A binder for this site has to satisfy several kinds of chemistry at once. The target, a DUF3024 domain-containing protein from Bacteroidota, presents tryptophan rings, charged side chains and backbone groups close together. Covering the rings calls for nonpolar surface, yet any polar group buried along the way needs a partner to replace the water it loses.

The target sequence: MTEGKTIDFTEAQIKQFVESKRPPVEIRNKVDIGYTYNNNVLEIFEMRPRWNNPSEFIQSPIAKARYVKSKELWKLYWKRASGKWEAYDTETDIKGADQMLKVIGEDKYGCFWG

The starting design, a helical minibinder of 69 residues: REEVIRKIEDYVDREIDKMNSNVVEVLRDLLNYLRAGNLDAFKEFIHILAEYFGSLERIAKELVRDFLQ

Predicted starting complex, target first:
């Protein structure tokens, strides 16, 4: 397995969440969901073929979450139509990755999934 | 076809302040398929929208009814 054998429960939770959002295997060449998780920053994105060049997959941002160590809280962001990342201020004190992922999944205001 | 394009354009103009970037890009892809005459891709993408963008399902169904009967 990985060196050090340390299990990052946060990334395991992220992976499980993202897997639950992925479409059936037979649809994944037309739309899929992926993520990156580095340096306490999670980015979740949709992947789909470019409309005029189907051999190229584009990544379209859905959500960003950053763990702020000094505050021990997750900050969430959504990308507006303008292309600007905007803070998701409707939830405060998001301390756990499970709560962070639940907020993204529930999407009370349609900021992430539309 | 021009009526469907106009409907989507009007929806974007009205709702853009509430849209995330992915929703806008998806709607623009639909317009691009229509403008290019790629009706098969347009129809397929609407089906995918109904699965992933529940808020867009109603608009997608209206477009299918009005354009693709």
């Amino acid at each position: 397995m990985t060196e050090g054998k340390t299990i990052d429960f946060t990334e395991a939770q992220i992976k499980q969440f993202v897997e639950s959002k992925r479409p059936p295997v037979e649809i994944r060449n037309k739309v899929d969901i992926g993520y990156t998780y580095n340096n306490n920053v999670l980015e979740i994105f949709e992947m789909r073929p470019r409309w005029n060049n189907p051999s190229e997959f584009i990544q379209s941002p859905i959500a960003k979450a950053r763990y702020v160590k000094s505050k021990e809280l997750w900050k969430l962001y959504w990308k507006r139509a303008s292309g600007k990342w905007e803070a998701y201020d409707t939830e405060t004190d998001i301390k756990g990755a499970d709560q962070m992922l639940k907020v993204i999944g529930e999407d009370k205001y349609g900021c992430f999934w539309g | 076809r021009e009526e469907v394009i106009r409907k989507i354009e009007d929806y974007v103009d009205r709702e853009i302040d509430k849209m995330n970037s992915n929703v806008v890009e998806v709607l623009r892809d639909l317009l691009n398929y229509l403008r290019a005459g790629n009706l098969d891709a347009f129809k397929e993408f609407i089906h995918i929208l109904a699965e992933y963008f529940g808020s867009l399902e109603r608009i997608a169904k209206e477009l299918v009814r009005d354009f693709l009967q």

Every structure and outcome described here is computed, and none has been measured. Each variant is built on the working design, the best so far, and is compared with it. Replacements are always in the binder.

The first variant is N20->W + S21->E. The binder's N20, in the loop after helix 1, rests against target W78 and hydrogen-bonds to the backbone of target C111 and F112. S21 starts helix 2, lying against target K79 and pairing with it backbone to backbone. The variant is expected to be a much weaker binder. It has no reliable modelled pose, so new contacts cannot be read. Tryptophan may be too large to stand in for asparagine here, though the glutamate could share the blame.

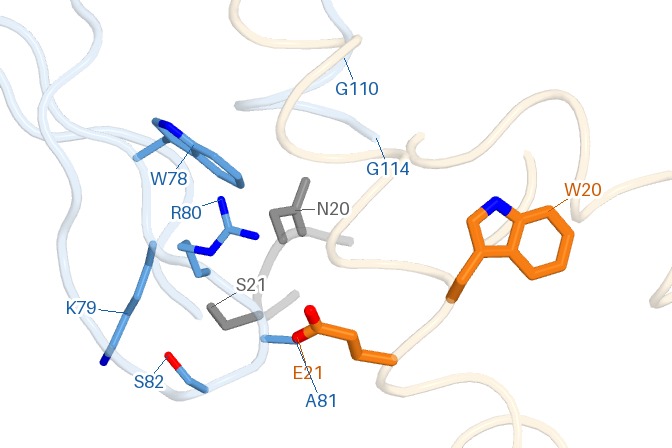
N20->W + S21->E overlaid on the earlier pose near target W78, K79 and R80, with old side chains gray, new ones orange and target residues blue. In every panel, a dashed line is a polar contact in that particular model; the text counts only contacts that most of the models share.

Next comes E44->D + F53->H. On helix 3, E44 lies along target K30 and forms a salt bridge with it, while F53, in the following loop, leans on target W113. The pair is predicted to be harmless but no gain, and is not kept. The shorter D44 retains the salt bridge, and H53 exchanges the ring contact for a hydrogen bond to target E46. These trades may roughly balance.

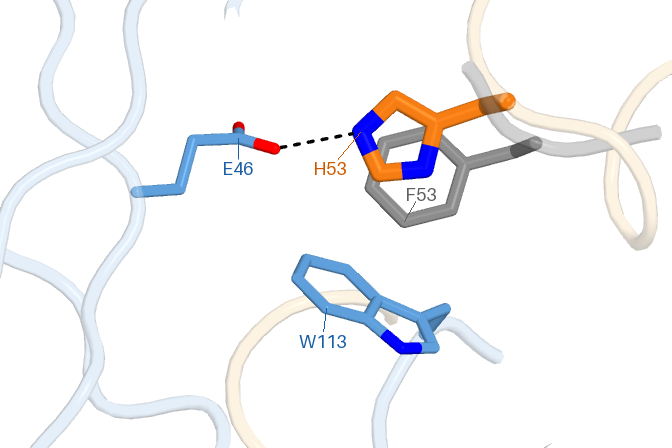
F53->H beside target E46 and W113.

In M19->Y + N22->K, the binder's M19 starts with a backbone hydrogen bond to target A81, and its N22 with hydrogen bonds to target E46, R48 and S60. This variant comes out behind in the prediction. Y19 preserves the backbone bond. K22 forms a salt bridge with target E46 and reaches target I62 and W113, but gives up the bonds to R48 and S60, while binder I16 and Y52 lose their contacts. A long lysine may be a poor substitute for a compact amide that both donates and accepts hydrogen bonds.

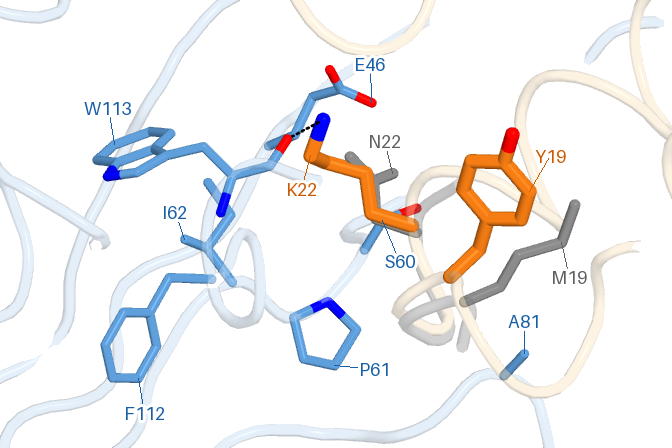
M19->Y + N22->K with target E46, S60, I62, A81 and W113.

F45->R + F53->H replaces two phenylalanines, one on helix 3 against target R48 and the other against target W113. The combination is expected to enhance affinity and becomes the working design. R45 hydrogen-bonds to the backbone of target K30, and H53 again finds target E46. Since the histidine brought no net gain alongside E44->D, the arginine is a plausible source of the benefit, although neither is tested alone.

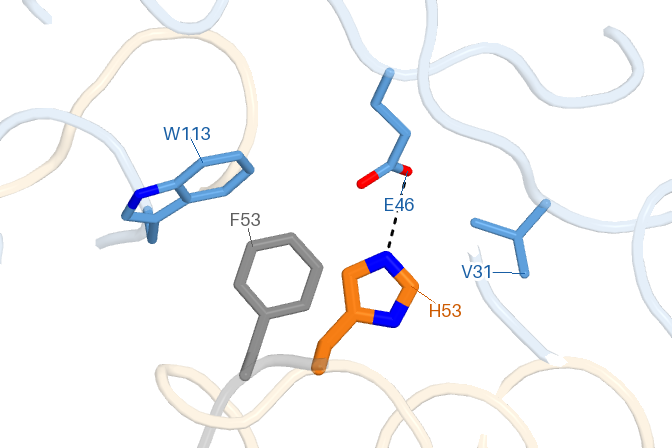
F53->H among target V31, E46 and W113.

Y33->I + H53->N alters Y33, which sits on helix 2 against target W51, and the histidine bonded to target E46. The change is predicted to be harmful. I33 only grazes W51, and N53 scarcely reaches E46. Both side chains are smaller than those they replace and probably fall short of their partners.

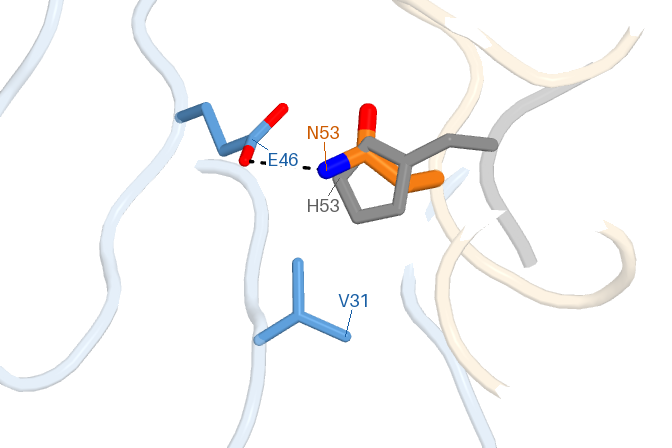
H53->N near target V31 and E46.

With N20->D + N22->K, the changes fall on the asparagine bonded to the backbone of target C111 and F112 and the one bonded to target E46, R48 and S60. The variant comes out far behind in the prediction, with no dependable pose. Aspartate has nearly the shape of asparagine but lacks its hydrogen-bond donor, and would be repelled by any backbone carbonyl it faced. That may explain why K22 fares worse here than in its earlier pairing.

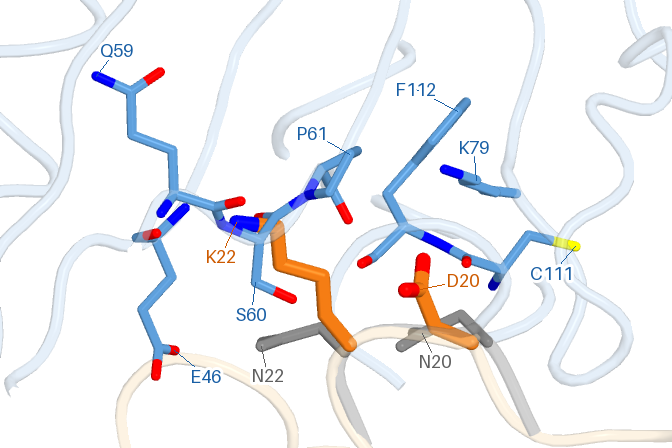
N20->D + N22->K overlaid on the earlier pose near target E46, S60, C111 and F112.

V23->N + G54->P involves V23 on helix 2, which just brushes target W113 and G114, and G54 in the loop after helix 3, which has no lasting contact. This is expected to be a stronger binder, and both replacements carry forward. N23 remains at the fringe, whereas P54 settles against target W113 and binder H53 loses its bond to target E46. Proline offers a nonpolar ring and stiffens a loop, so it may help in both ways, though the asparagine's share is unknown.

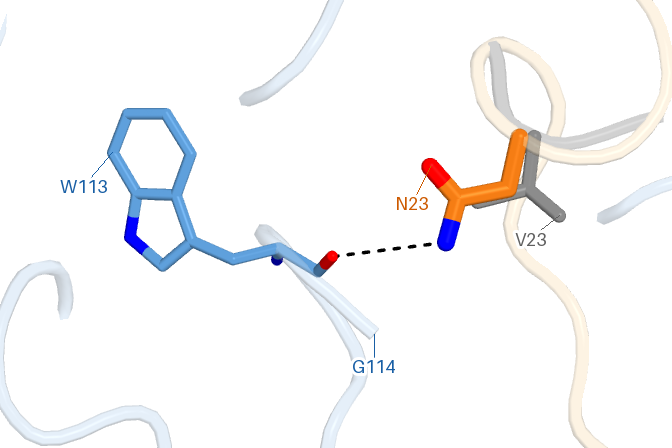
V23->N next to target W113 and G114.

R1->M + A41->G changes the binder's first residue and a position in helix 3, neither in steady touch with the target. The pair is predicted to be helpful and joins the working design. The new residues also stay clear of the target, so the contacts do not explain the gain.

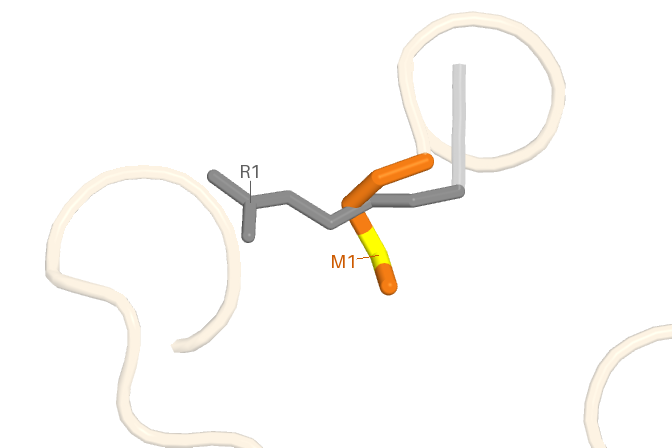
R1->M, with no target residue close enough to draw.

N23->S + E44->D revisits the asparagine at the edge of target W113 and G114 and the glutamate paired with target K30. It is expected to reduce affinity. S23 is still marginal, D44 keeps the salt bridge, and binder S55 gains a hydrogen bond to the backbone of target G114. The shorter acid no longer lies along the lysine, which may cost something, but the contacts give no clear verdict.

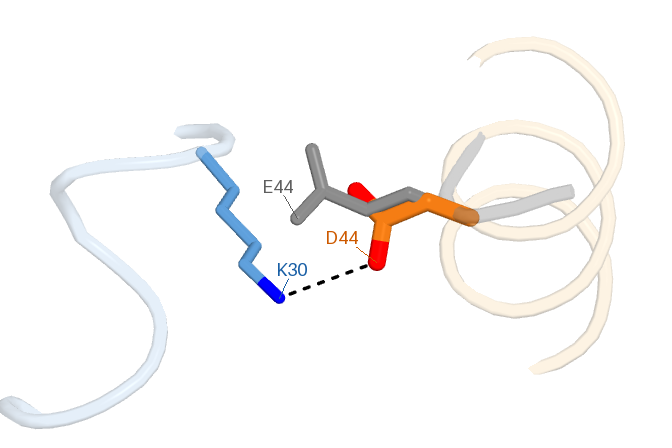
E44->D beside target K30.

In N32->W + Y33->L, both original residues lie on helix 2 against target W51. The result is predicted to be very harmful. W32 meets target N52 instead, and L33 touches both W51 and N52. Binder E25 and D29 gain salt bridges to target R50, but D29 leaves W51 and binder N22 loses its bond to target R48. The new shapes seem to shift how this helix sits, disturbing more than they add.

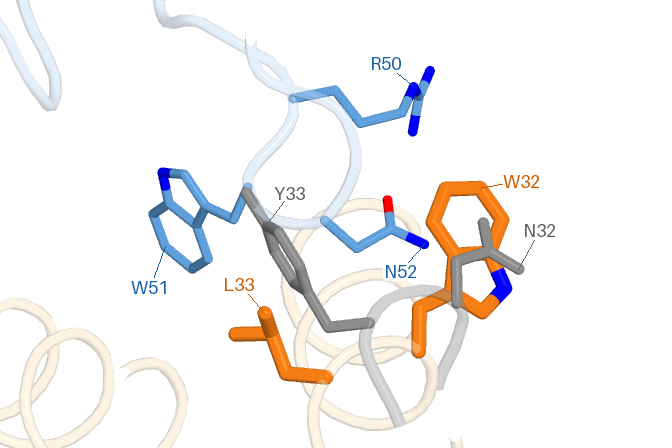
N32->W + Y33->L with target R50, W51 and N52.

V12->I + E15->N changes two helix 1 residues that make no regular contact with the target. Predicted affinity is essentially unchanged, and the working design stays as it is. I12 and N15 are also outside the interface, which probably explains the indifference.

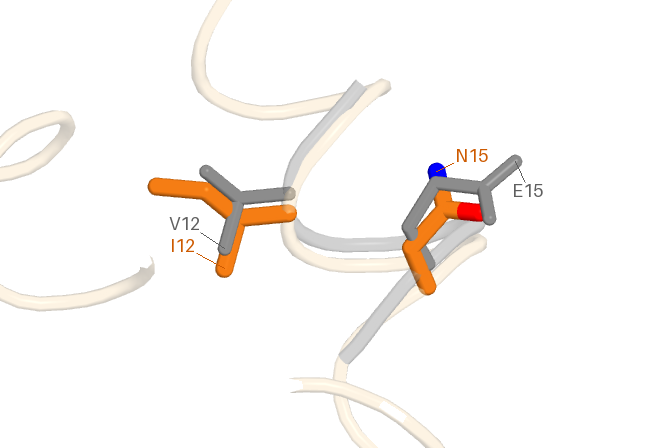
V12->I + E15->N, with no target residue near enough to show.

D17->V + I48->D takes on D17, whose backbone hydrogen-bonds to target R80, and I48 on helix 3, which nestles against target K30 and V31. This variant is expected to bind much more weakly. V17 retains the backbone bond. D48 makes a salt bridge with K30 but loses V31, and binder R45 abandons the K30 backbone for target E46, ending up near the like charge of target R48. The added salt bridges apparently do not repay the lost nonpolar fit and the displaced arginine.

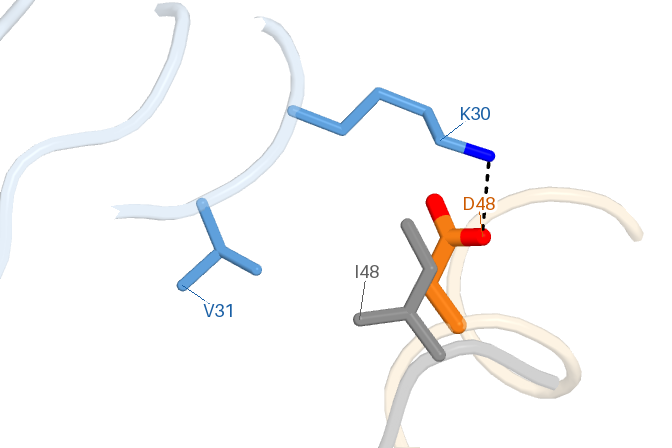
I48->D beside target K30 and V31.

N23->S + Y33->H replaces the asparagine skimming target W113 and G114 and the tyrosine on target W51. It comes out behind in the prediction. Both new residues keep the same neighbors, so the cause is uncertain. Histidine may cover W51 less well, but S23 has now appeared in two losing variants and could also matter.

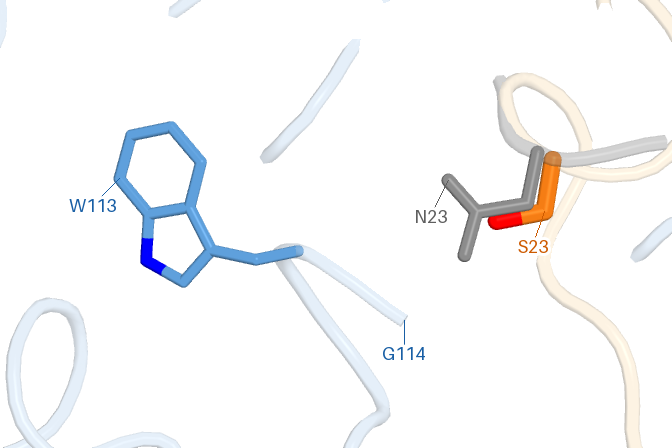
N23->S near target W113 and G114.

H47->D + I59->T alters positions on helices 3 and 4 that have no persistent target contact. The change is predicted to be harmless, with no advantage, and is not adopted. D47 and T59 remain off the interface. Elsewhere, binder Y52 trades target P24 and I27 for a hydrogen bond to the backbone of target K21, while binder N23 and R45 pick up contacts. These shifts may cancel.

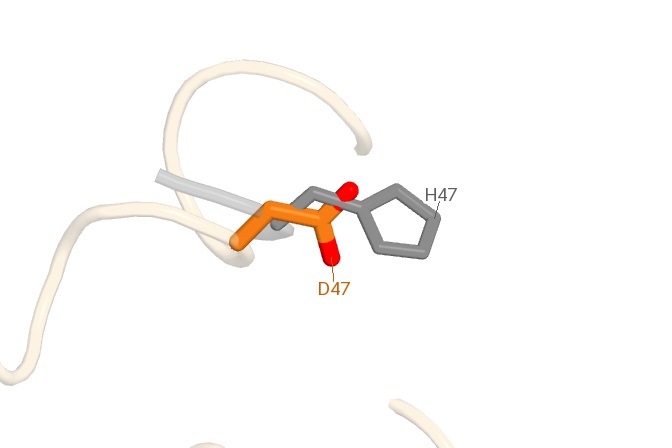
H47->D, with no target residue within drawing range.

In D29->E + R45->E, the binder's D29 begins with a salt bridge to target R48 and a contact with target W51, and its R45 with the bond to the backbone of target K30. The pair is expected to reduce affinity sharply. Both glutamates form salt bridges with target R48, but the W51 contact and the K30 backbone bond disappear, as does the bond from binder N22 to R48. Crowding acids around that arginine probably disrupts an arrangement that already served it well.

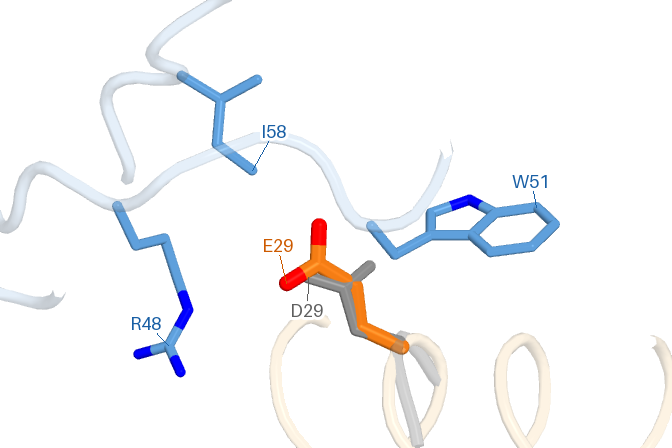
D29->E with target R48, W51 and I58.

Y33->R + I48->Y exchanges the tyrosine against target W51 and the isoleucine against target K30 and V31. It falls far behind in the prediction. R33 still meets W51, but Y48 touches only K30, and binder D29 loses both its salt bridge to target R48 and its contact with W51. As with D48, the V31 contact is gone, suggesting that position 48 suits a branched aliphatic side chain, though R33 may contribute to the loss.

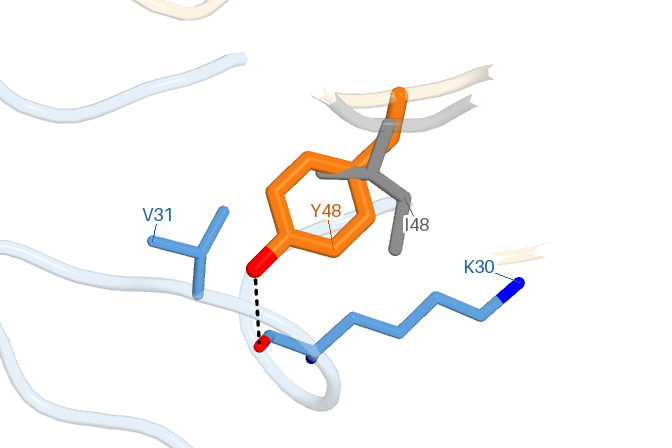
I48->Y beside target K30 and V31.

The best design overall carries R1->M + V23->N + A41->G + F45->R + F53->H + G54->P. It comes out far ahead of the start in the prediction, with a confidently modelled interface.

Its sequence: MEEVIRKIEDYVDREIDKMNSNNVEVLRDLLNYLRAGNLDGFKERIHILAEYHPSLERIAKELVRDFLQ

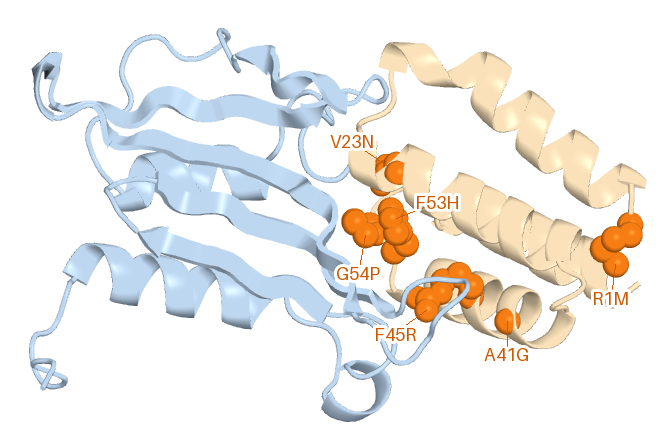
The final complex, with the target pale blue, the binder pale orange and side chains that differ from the start as orange spheres.

The predictions favor a binder whose residues 19 to 22 lie closely along the target. Positions 19 and 21 pair through their backbones with target A81 and K79. Positions 20 and 22 are best served by asparagine, the first for the backbone of target C111 and F112, the second for target E46, R48 and S60. Further along, the favored arrangement is a short acid at 29 for target R48, with N32 and Y33 against target W51.

On helix 3, the models prefer glutamate at 44 and isoleucine at 48 around target K30 and V31, with arginine at 45 donating to the K30 backbone. Proline at 54 supplies a nonpolar contact with target W113. Because replacements come in pairs, these preferences for single positions remain inferences.

The predictions argue against bulk or charge at 20 and 22, against replacing the tyrosine at 33, and against an acid or a large ring at 48. They also warn against adding salt bridges at the expense of existing hydrogen bonds and close packing, since several variants gain one and are still expected to bind more weakly.